# Substitutions in a minibinder against an SMI1/KNR4 family protein

A loop tyrosine, offering a broad aromatic face and a hydroxyl group, marked the binding site on the target, an SMI1/KNR4 family protein from Streptosporangiaceae. The site also held a cluster of asparagines and several acidic side chains.

Target sequence: MAHEDLVAHYQRLLDVAQFLETGLSWTAVQPLVEPMGIEDVAASVAGPGFGIEESEVEGDGVFIDESGPSIMLLDLEGGLFSHYEPSRLERLSAGARVWHLEWNVNGNGALAYAADGRLRLVMPDLRPADVYGPDPHALDHLLRRLPEPSARLSHARAMSLVEVDSGAYLDLDWLDSPQCRVVFPGEE

Starting minibinder, 94 residues: MKLKDLSEEELIELIIKLIKEVFKRVGLDPSKVSEEEVEEKVRRVDKEKLTSLEGFIDNLIHLSIKLGGRQNPNVDPEGIAKAVKEIVKEKGIN

Backbone model:
Amino acid sequence: MAHEDLVAHYQRLLDVAQFLETGLSWTAVQPLVEPMGIEDVAASVAGPGFGIEESEVEGDGVFIDESGPSIMLLDLEGGLFSHYEPSRLERLSAGARVWHLEWNVNGNGALAYAADGRLRLVMPDLRPADVYGPDPHALDHLLRRLPEPSARLSHARAMSLVEVDSGAYLDLDWLDSPQCRVVFPGEE
Amino acid sequence: MKLKDLSEEELIELIIKLIKEVFKRVGLDPSKVSEEEVEEKVRRVDKEKLTSLEGFIDNLIHLSIKLGGRQNPNVDPEGIAKAVKEIVKEKGIN
């Protein structure tokens, strides 16, 4: 079963890159209408006048890359995206499917899905039973893959579901290599 | 009000009260706040993190949205987050 191998992959990643276990902000943007590159996504989240620079994946930066059919962002600073204030996710989703996975040191996490310019679904605490939104069944195809469909998702399983649906992925080689960091206007 | 001066039981009571206030402002039923889940959250989270202003707001927003969405799947998370921030500011919570 390829899916359980993927869960094991993310469990190993979190076991080694433990800073991600204490806090994650991982977003995948899969274009549907017009092709989108790193610059298109960066412009949407940072506004005009953004920069891109090469940097180690560490500290409090926002990192961006092409990943499978998607553009992904890994926000180590925190606060770029939030299912509480979803305007950036919704804006990105105008011509794309967007998955956002977050958790923090308080153990507060969520999986959010946006499409057609709107937040469609939020799964707070990674519990399928607590899903809410105008399209609460939008990820049922993923949830049917689960051995216990209503049980809280582990962090590794939640990451595996994002990869399955978006094609975006993370691994240790990526984390250990310099990557593109988004430079927000006014930040130097 | 200094959050760090509150006992665990006082934090539980405060958080329940504030979630009910949030629900009233956003049109949700305050009687449906799960006190048991608030108790569990407060006992599980590190008190130092829960009693920082940033941590308190984060946990209050998260619980309010989770419990609100259980009651109404069309809950407005942005409206809840705004109400939480306003209430915390209005009550001088630190």

That tyrosine was target Tyr84, and the asparagines were Asn104, Asn106 and Asn108. The binder met the site mainly through helix 4, flanked by helix 2 and helix 5. Each step made one or two substitutions in the parent, meaning the best design up to that point. None of these binders was made or assayed; all structures and binding effects are predictions.

## Step 1: Asp58 to Asn

Binder Asp58, in helix 4, formed hydrogen bonds with target Asn104, Asn106 and Asn108. With its carboxylate changed to an amide, predicted affinity decreased sharply. The binder could no longer be placed reliably, and the starting design remained the parent. Aspartate accepts hydrogen bonds at both oxygens, so turning one into a donor probably spoiled the match with the target's amides.

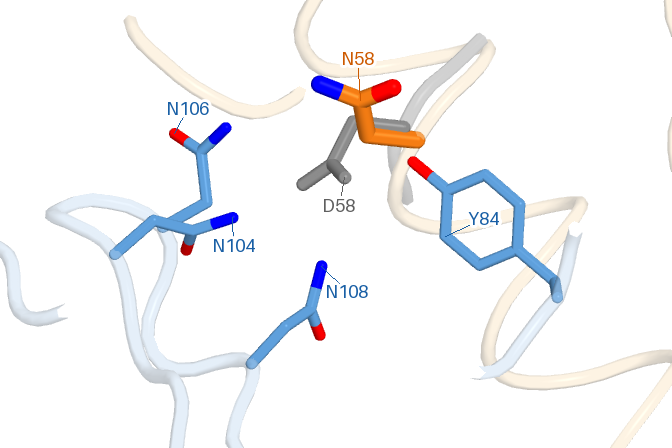
Asp58 to Asn, with the old side chain in gray, the new one in orange, and target Tyr84, Asn104, Asn106 and Asn108 in blue. Dashes in these pictures mark polar contacts in a single prediction; only those that persist from model to model count as bonds in the text.

## Step 2: Glu78 to Arg and Ala81 to Phe

In binder helix 5, Glu78 lay against target Pro86 and shared a backbone hydrogen bond with Tyr84, which binder Ala81 only grazed. The pair of substitutions was computed to be favorable and became the parent. Arg78 formed a salt bridge with target Glu90 and rested on Glu85 and Pro86, while Phe81 packed against Tyr84. Either the charge match or the added aromatic surface could have supplied the gain.

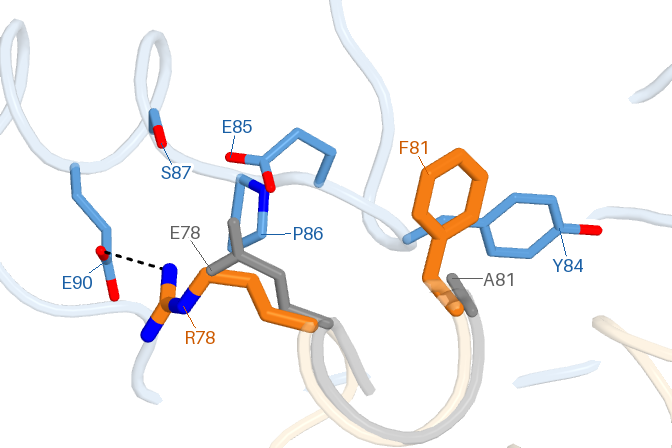
Glu78 to Arg and Ala81 to Phe, with target Tyr84, Glu85, Pro86 and Glu90.

## Step 3: Lys66 to Ile and Phe81 to Arg

Binder Lys66, in helix 4, lay along target Pro124 and paired with Asp125 and Asp130, though close to the like charge of Arg127. Binder Phe81 covered Tyr84. Substituting both produced a large decrease in predicted affinity. Ile66 kept only the Pro124 contact, and Arg81 lay against target Tyr84 and Glu85. The lost salt bridges were a plausible cause, but Arg81 may have contributed.

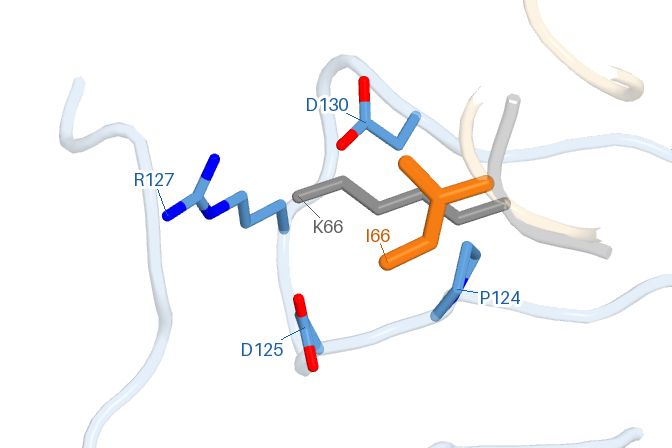
Lys66 to Ile, with target Pro124, Asp125, Arg127 and Asp130.

## Step 4: Phe81 to Glu

This time the binder ring resting on target Tyr84 was replaced on its own, by glutamate. The change was computed to be strongly unfavorable. Glu81 scarcely reached the tyrosine. Beyond giving up nonpolar surface, it brought a negative charge toward target Glu85, which may have repelled it.

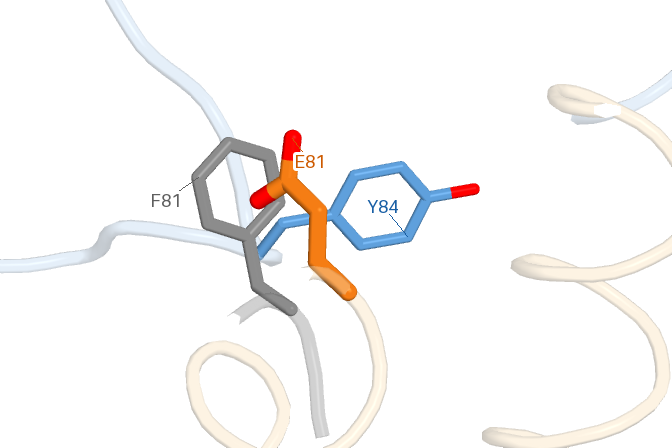
Phe81 to Glu, beside target Tyr84.

## Step 5: Ile61 to Trp

Binder Ile61 pressed on target Tyr84 from helix 4. Predicted affinity decreased greatly with tryptophan in its place. Trp61 still met the tyrosine, but binder Phe81 no longer did. The indole was probably too bulky for the space around this ring.

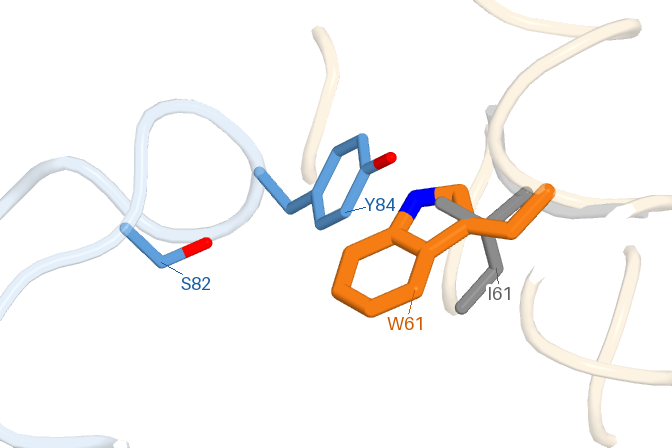
Ile61 to Trp, with target Ser82 and Tyr84.

## Step 6: Arg70 to Asn and Arg78 to Glu

Both binder arginines formed salt bridges, Arg70 of helix 4 with target Asp130 and Arg78 with target Glu90. Replacing them was computed to be highly unfavorable. Asn70 only brushed Asp130, and Glu78 regained its backbone hydrogen bond to Tyr84 but had no salt bridge. New packing between binder Phe81 and target Glu85 evidently did not compensate. Poorer charge pairing likely explained the loss, in unknown proportions between the positions.

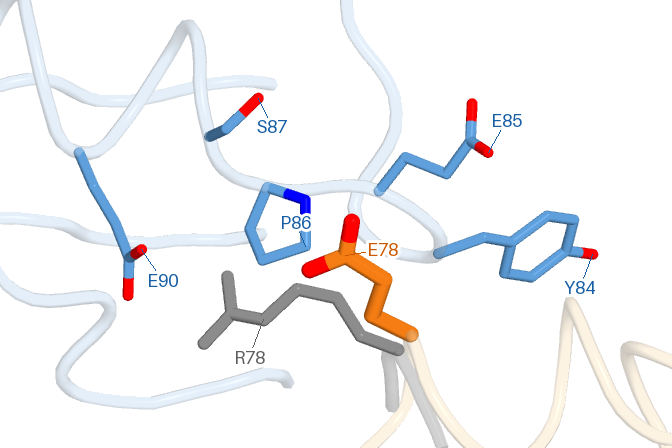
Arg78 to Glu, with target Tyr84, Glu85, Pro86 and Glu90.

## Step 7: Lys41 to Ala

From helix 2, binder Lys41 donated hydrogen bonds to target Asn108 and the backbone of Asn106. Trimming it to alanine decreased predicted affinity steeply and left no dependable model of the complex. The long side chain and its amine apparently helped anchor the binder at the asparagine cluster, which a methyl group could not do.

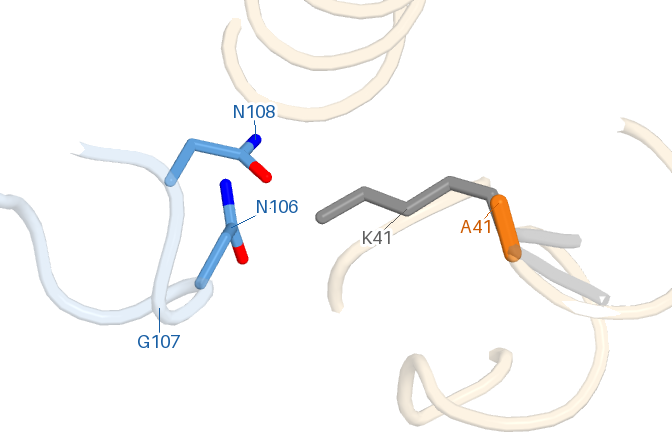
Lys41 to Ala, with target Asn106, Gly107 and Asn108.

## Step 8: Asn74 to Ser

Binder Asn74, in the loop after helix 4, skimmed target Gly133 and Pro134. Serine left predicted affinity about the same, and the parent was retained. Ser74 had no persistent target contact, and binder His62 lost its packing against target Asp125. The asparagine's glancing contacts seemed to matter little.

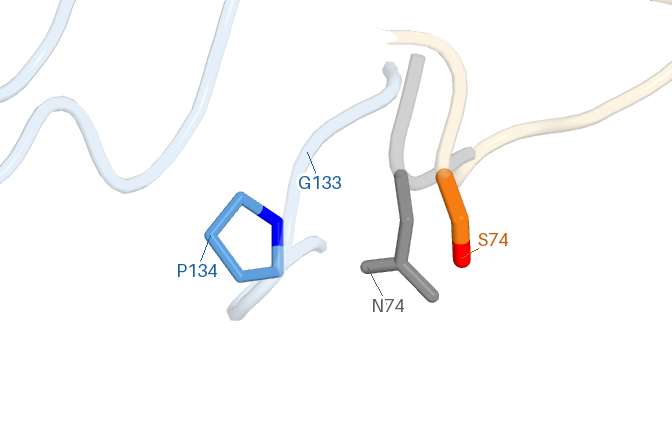
Asn74 to Ser, with target Gly133 and Pro134.

## Step 9: Asp58 to Glu and Lys66 to Arg

In the parent, Asp58 hydrogen-bonded to target Tyr84 as well as the asparagine cluster, and Lys66 paired with target Asp125 and Asp130. Both substitutions preserved charge while lengthening the side chain. Together they were computed to be very unfavorable, and no trustworthy binding pose emerged. Given step 1, disturbed geometry at position 58 was a reasonable suspect, although Arg66 was not tried alone.

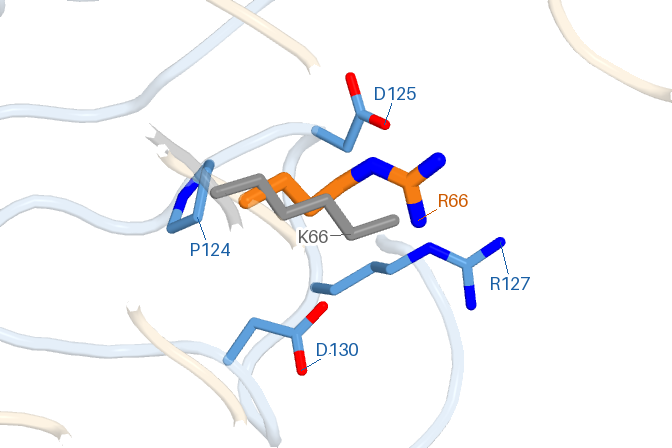
Lys66 to Arg, with target Pro124, Asp125, Arg127 and Asp130.

## Step 10: Pro77 to Val

Binder Pro77, early in helix 5, made only light contact with target His83, Tyr84 and Tyr132. Valine brought a large decrease in predicted affinity, and the binder's placement became uncertain. Such faint contacts did not explain this. Proline's constrained backbone may have helped set the turn from loop into helix.

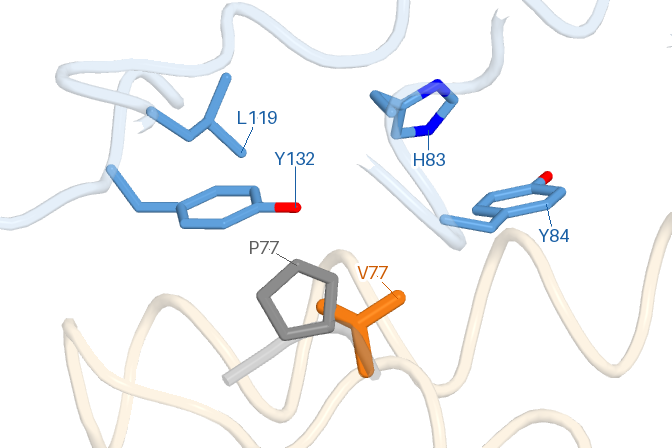
Pro77 to Val, with target His83, Tyr84, Leu119 and Tyr132.

## Step 11: Pro77 to Gln

The same lightly touching proline was next exchanged for a longer, polar side chain. This was computed to be strongly unfavorable, even though Gln77 packed against target Tyr132. That two such different replacements both fared badly suggested a need for proline's compact shape or rigidity.

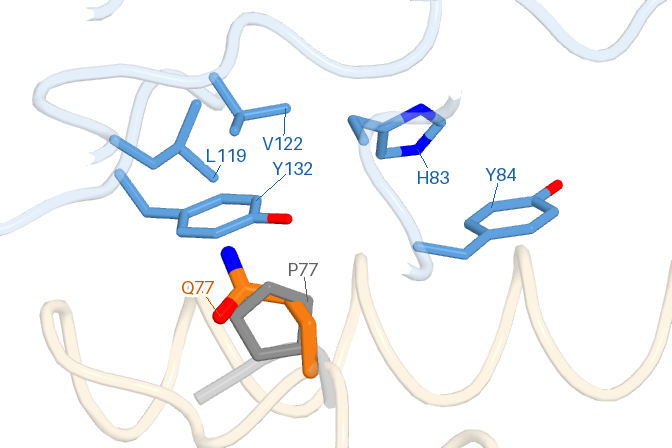
Pro77 to Gln, with target His83, Tyr84, Leu119, Val122 and Tyr132.

## Step 12: Asn59 to Val

Binder Asn59, in helix 4, shared a hydrogen bond with target Asn108. On substitution with valine, predicted affinity decreased markedly. Val59 made only marginal contact with target Asn106 and Asn108. Its side chain could not hydrogen-bond, and its branching near the backbone may also have suited the helix poorly.

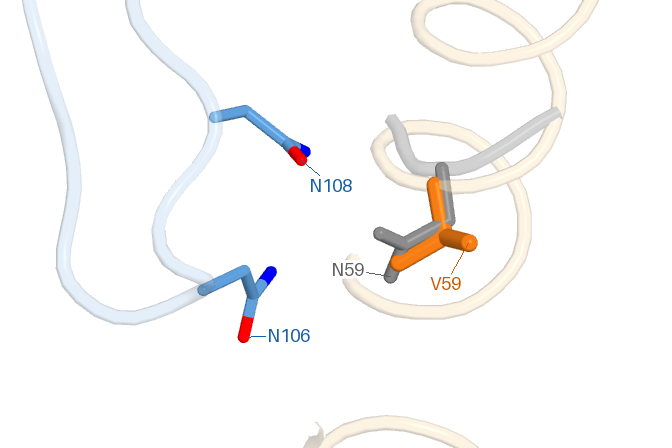
Asn59 to Val, with target Asn106 and Asn108.

## Step 13: Ser34 to Asp

Ser34 sat in a binder loop and had no lasting contact with the target. Predicted affinity increased with aspartate, and this variant became the parent. Asp34 made no lasting contact either, so the interface offered no explanation. An effect on the binder's own fold, such as steadying the start of helix 2, was possible.

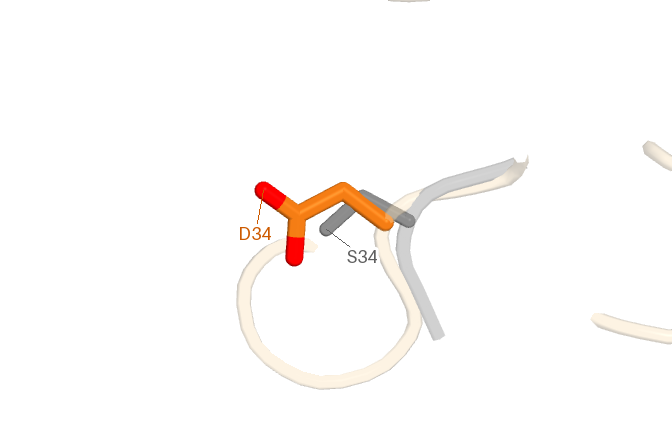
Ser34 to Asp, with no target residue near enough to be drawn.

## Step 14: Asn59 to Pro and Arg70 to Asn

These helix 4 residues supplied a hydrogen bond to target Asn108 and a salt bridge to target Asp130, respectively. The double substitution was computed to be severely unfavorable, with no reliable arrangement of the complex. Proline lacks a backbone NH and may have distorted the helix beside binder Asp58, but its effect could not be separated from that of removing Arg70.

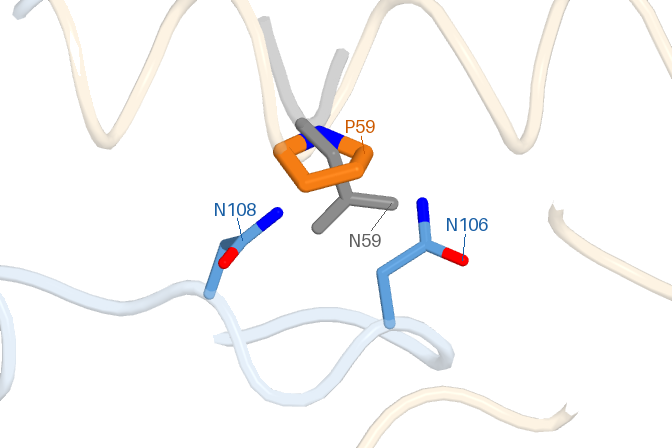
Asn59 to Pro, laid onto the earlier design's pose, with target Asn106 and Asn108.

## Step 15: Ile61 to Leu

Binder Ile61, packed against target Tyr84, was exchanged for its isomer. The substitution was computed to be favorable and was carried forward. Leu61 kept the tyrosine contact, while binder Phe81 lost its own, suggesting that this packing was dispensable here. The contacts alone did not account for the gain; leucine may have fitted the ring better or stabilized the helix.

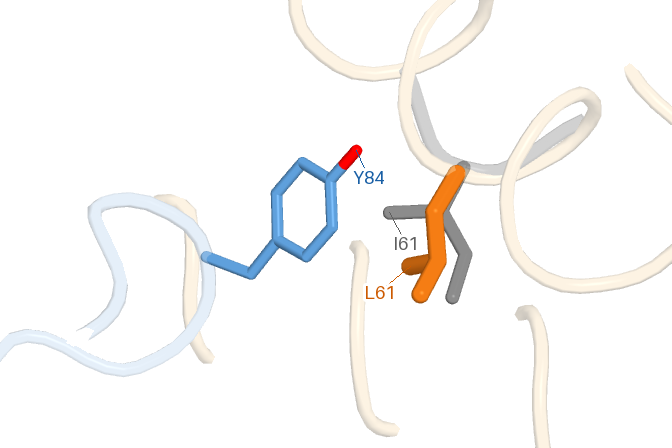
Ile61 to Leu, beside target Tyr84.

## Step 16: Gly69 to Ile

Binder Gly69, late in helix 4, just reached target Tyr132. Adding an isoleucine side chain decreased predicted affinity by a wide margin. Ile69 packed against Tyr132 and binder Phe81 returned to Tyr84, but the binder lost the Asp58 hydrogen bond to Tyr84, the Lys66 packing against Pro124 and the Arg70 salt bridge to Asp130. The extra bulk probably shifted the helix off its seat.

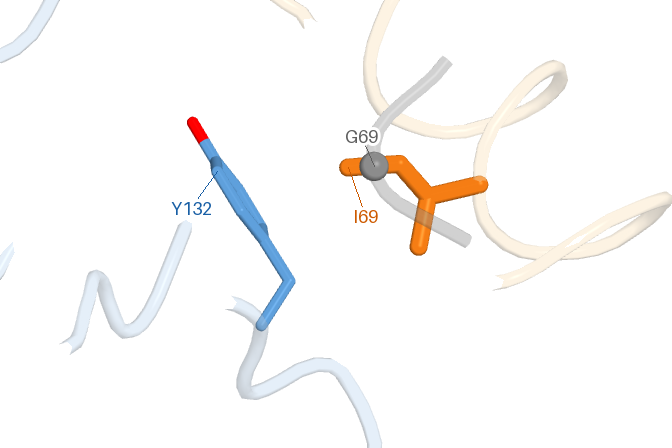
Gly69 to Ile, beside target Tyr132.

## Step 17: Ser52 to Thr

Ser52, in the binder loop before helix 4, had no consistent partner on the target. Threonine was computed to be roughly neutral, so the parent stood. Thr52 found no partner either, and its extra methyl group presumably lay clear of the interface.

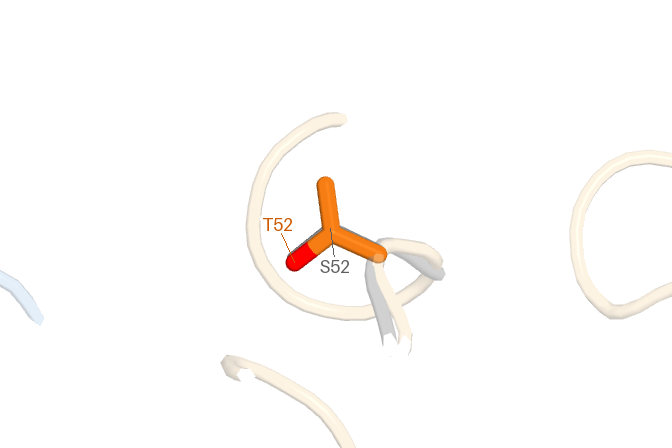
Ser52 to Thr, with no target residue within drawing range.

## Step 18: Glu48 to Asp and Leu61 to Ile

Binder Glu48, in helix 3, made no regular target contact, whereas Leu61 leaned on target Tyr84. Predicted affinity decreased with the two substitutions, and neither was kept. Asp48 stayed out of contact, Ile61 met Tyr84, and binder Phe81 again packed on that ring. Step 15 pointed to the return of isoleucine as the likely cause, though a part for Asp48 could not be excluded.

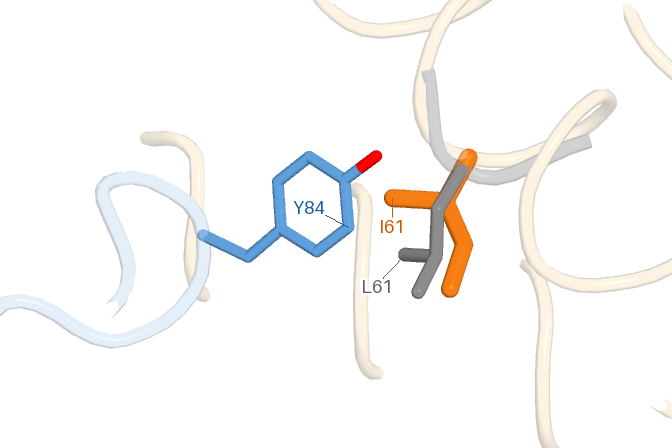
Leu61 to Ile, beside target Tyr84.

## The final design and what the target favors

The best design carried Ser34 to Asp, Ile61 to Leu, Glu78 to Arg and Ala81 to Phe. Its predicted affinity was far above that of the starting design, and its interface was modelled with confidence.

Final sequence: MKLKDLSEEELIELIIKLIKEVFKRVGLDPSKVDEEEVEEKVRRVDKEKLTSLEGFIDNLLHLSIKLGGRQNPNVDPRGIFKAVKEIVKEKGIN

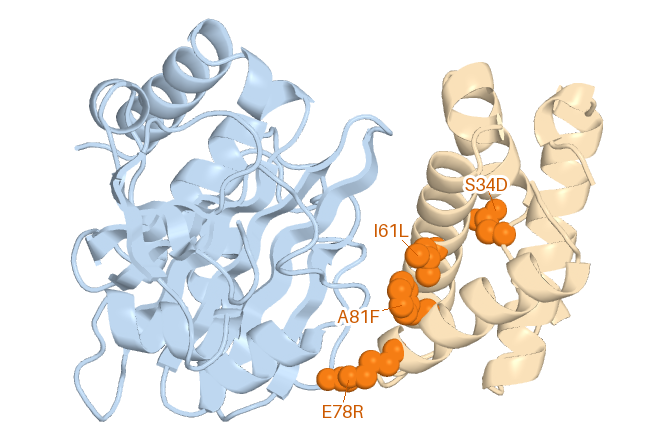
The whole final complex, with the target in pale blue, the binder in pale orange, and side chains that differ from the start as orange spheres.

The predictions favored a closely matched polar anchor at the target's asparagine cluster: binder Lys41, Asp58 and Asn59, with even an amide in place of Asp58 proving costly. Against target Tyr84 they favored medium-sized aliphatic side chains, with leucine ahead of isoleucine at binder position 61 and tryptophan far behind. Binder Ile65, on target Tyr84 and Tyr132, and binder His62, on target Asn108 and Asp125, also belonged to the interface but were never varied.

The favored designs faced the target's acids with positive side chains: Lys66 at Asp125, Arg70 at Asp130, and Arg78 at Glu85 and Glu90. That evidence came entirely from paired substitutions. The predictions also favored keeping binder Gly69 small and Pro77 a proline, and preferred aspartate at position 34 for reasons the contacts did not reveal. They argued against glutamate at position 81, against removing the anchor's hydrogen bonds, and against added bulk that gains a local contact at the expense of polar contacts along helix 4.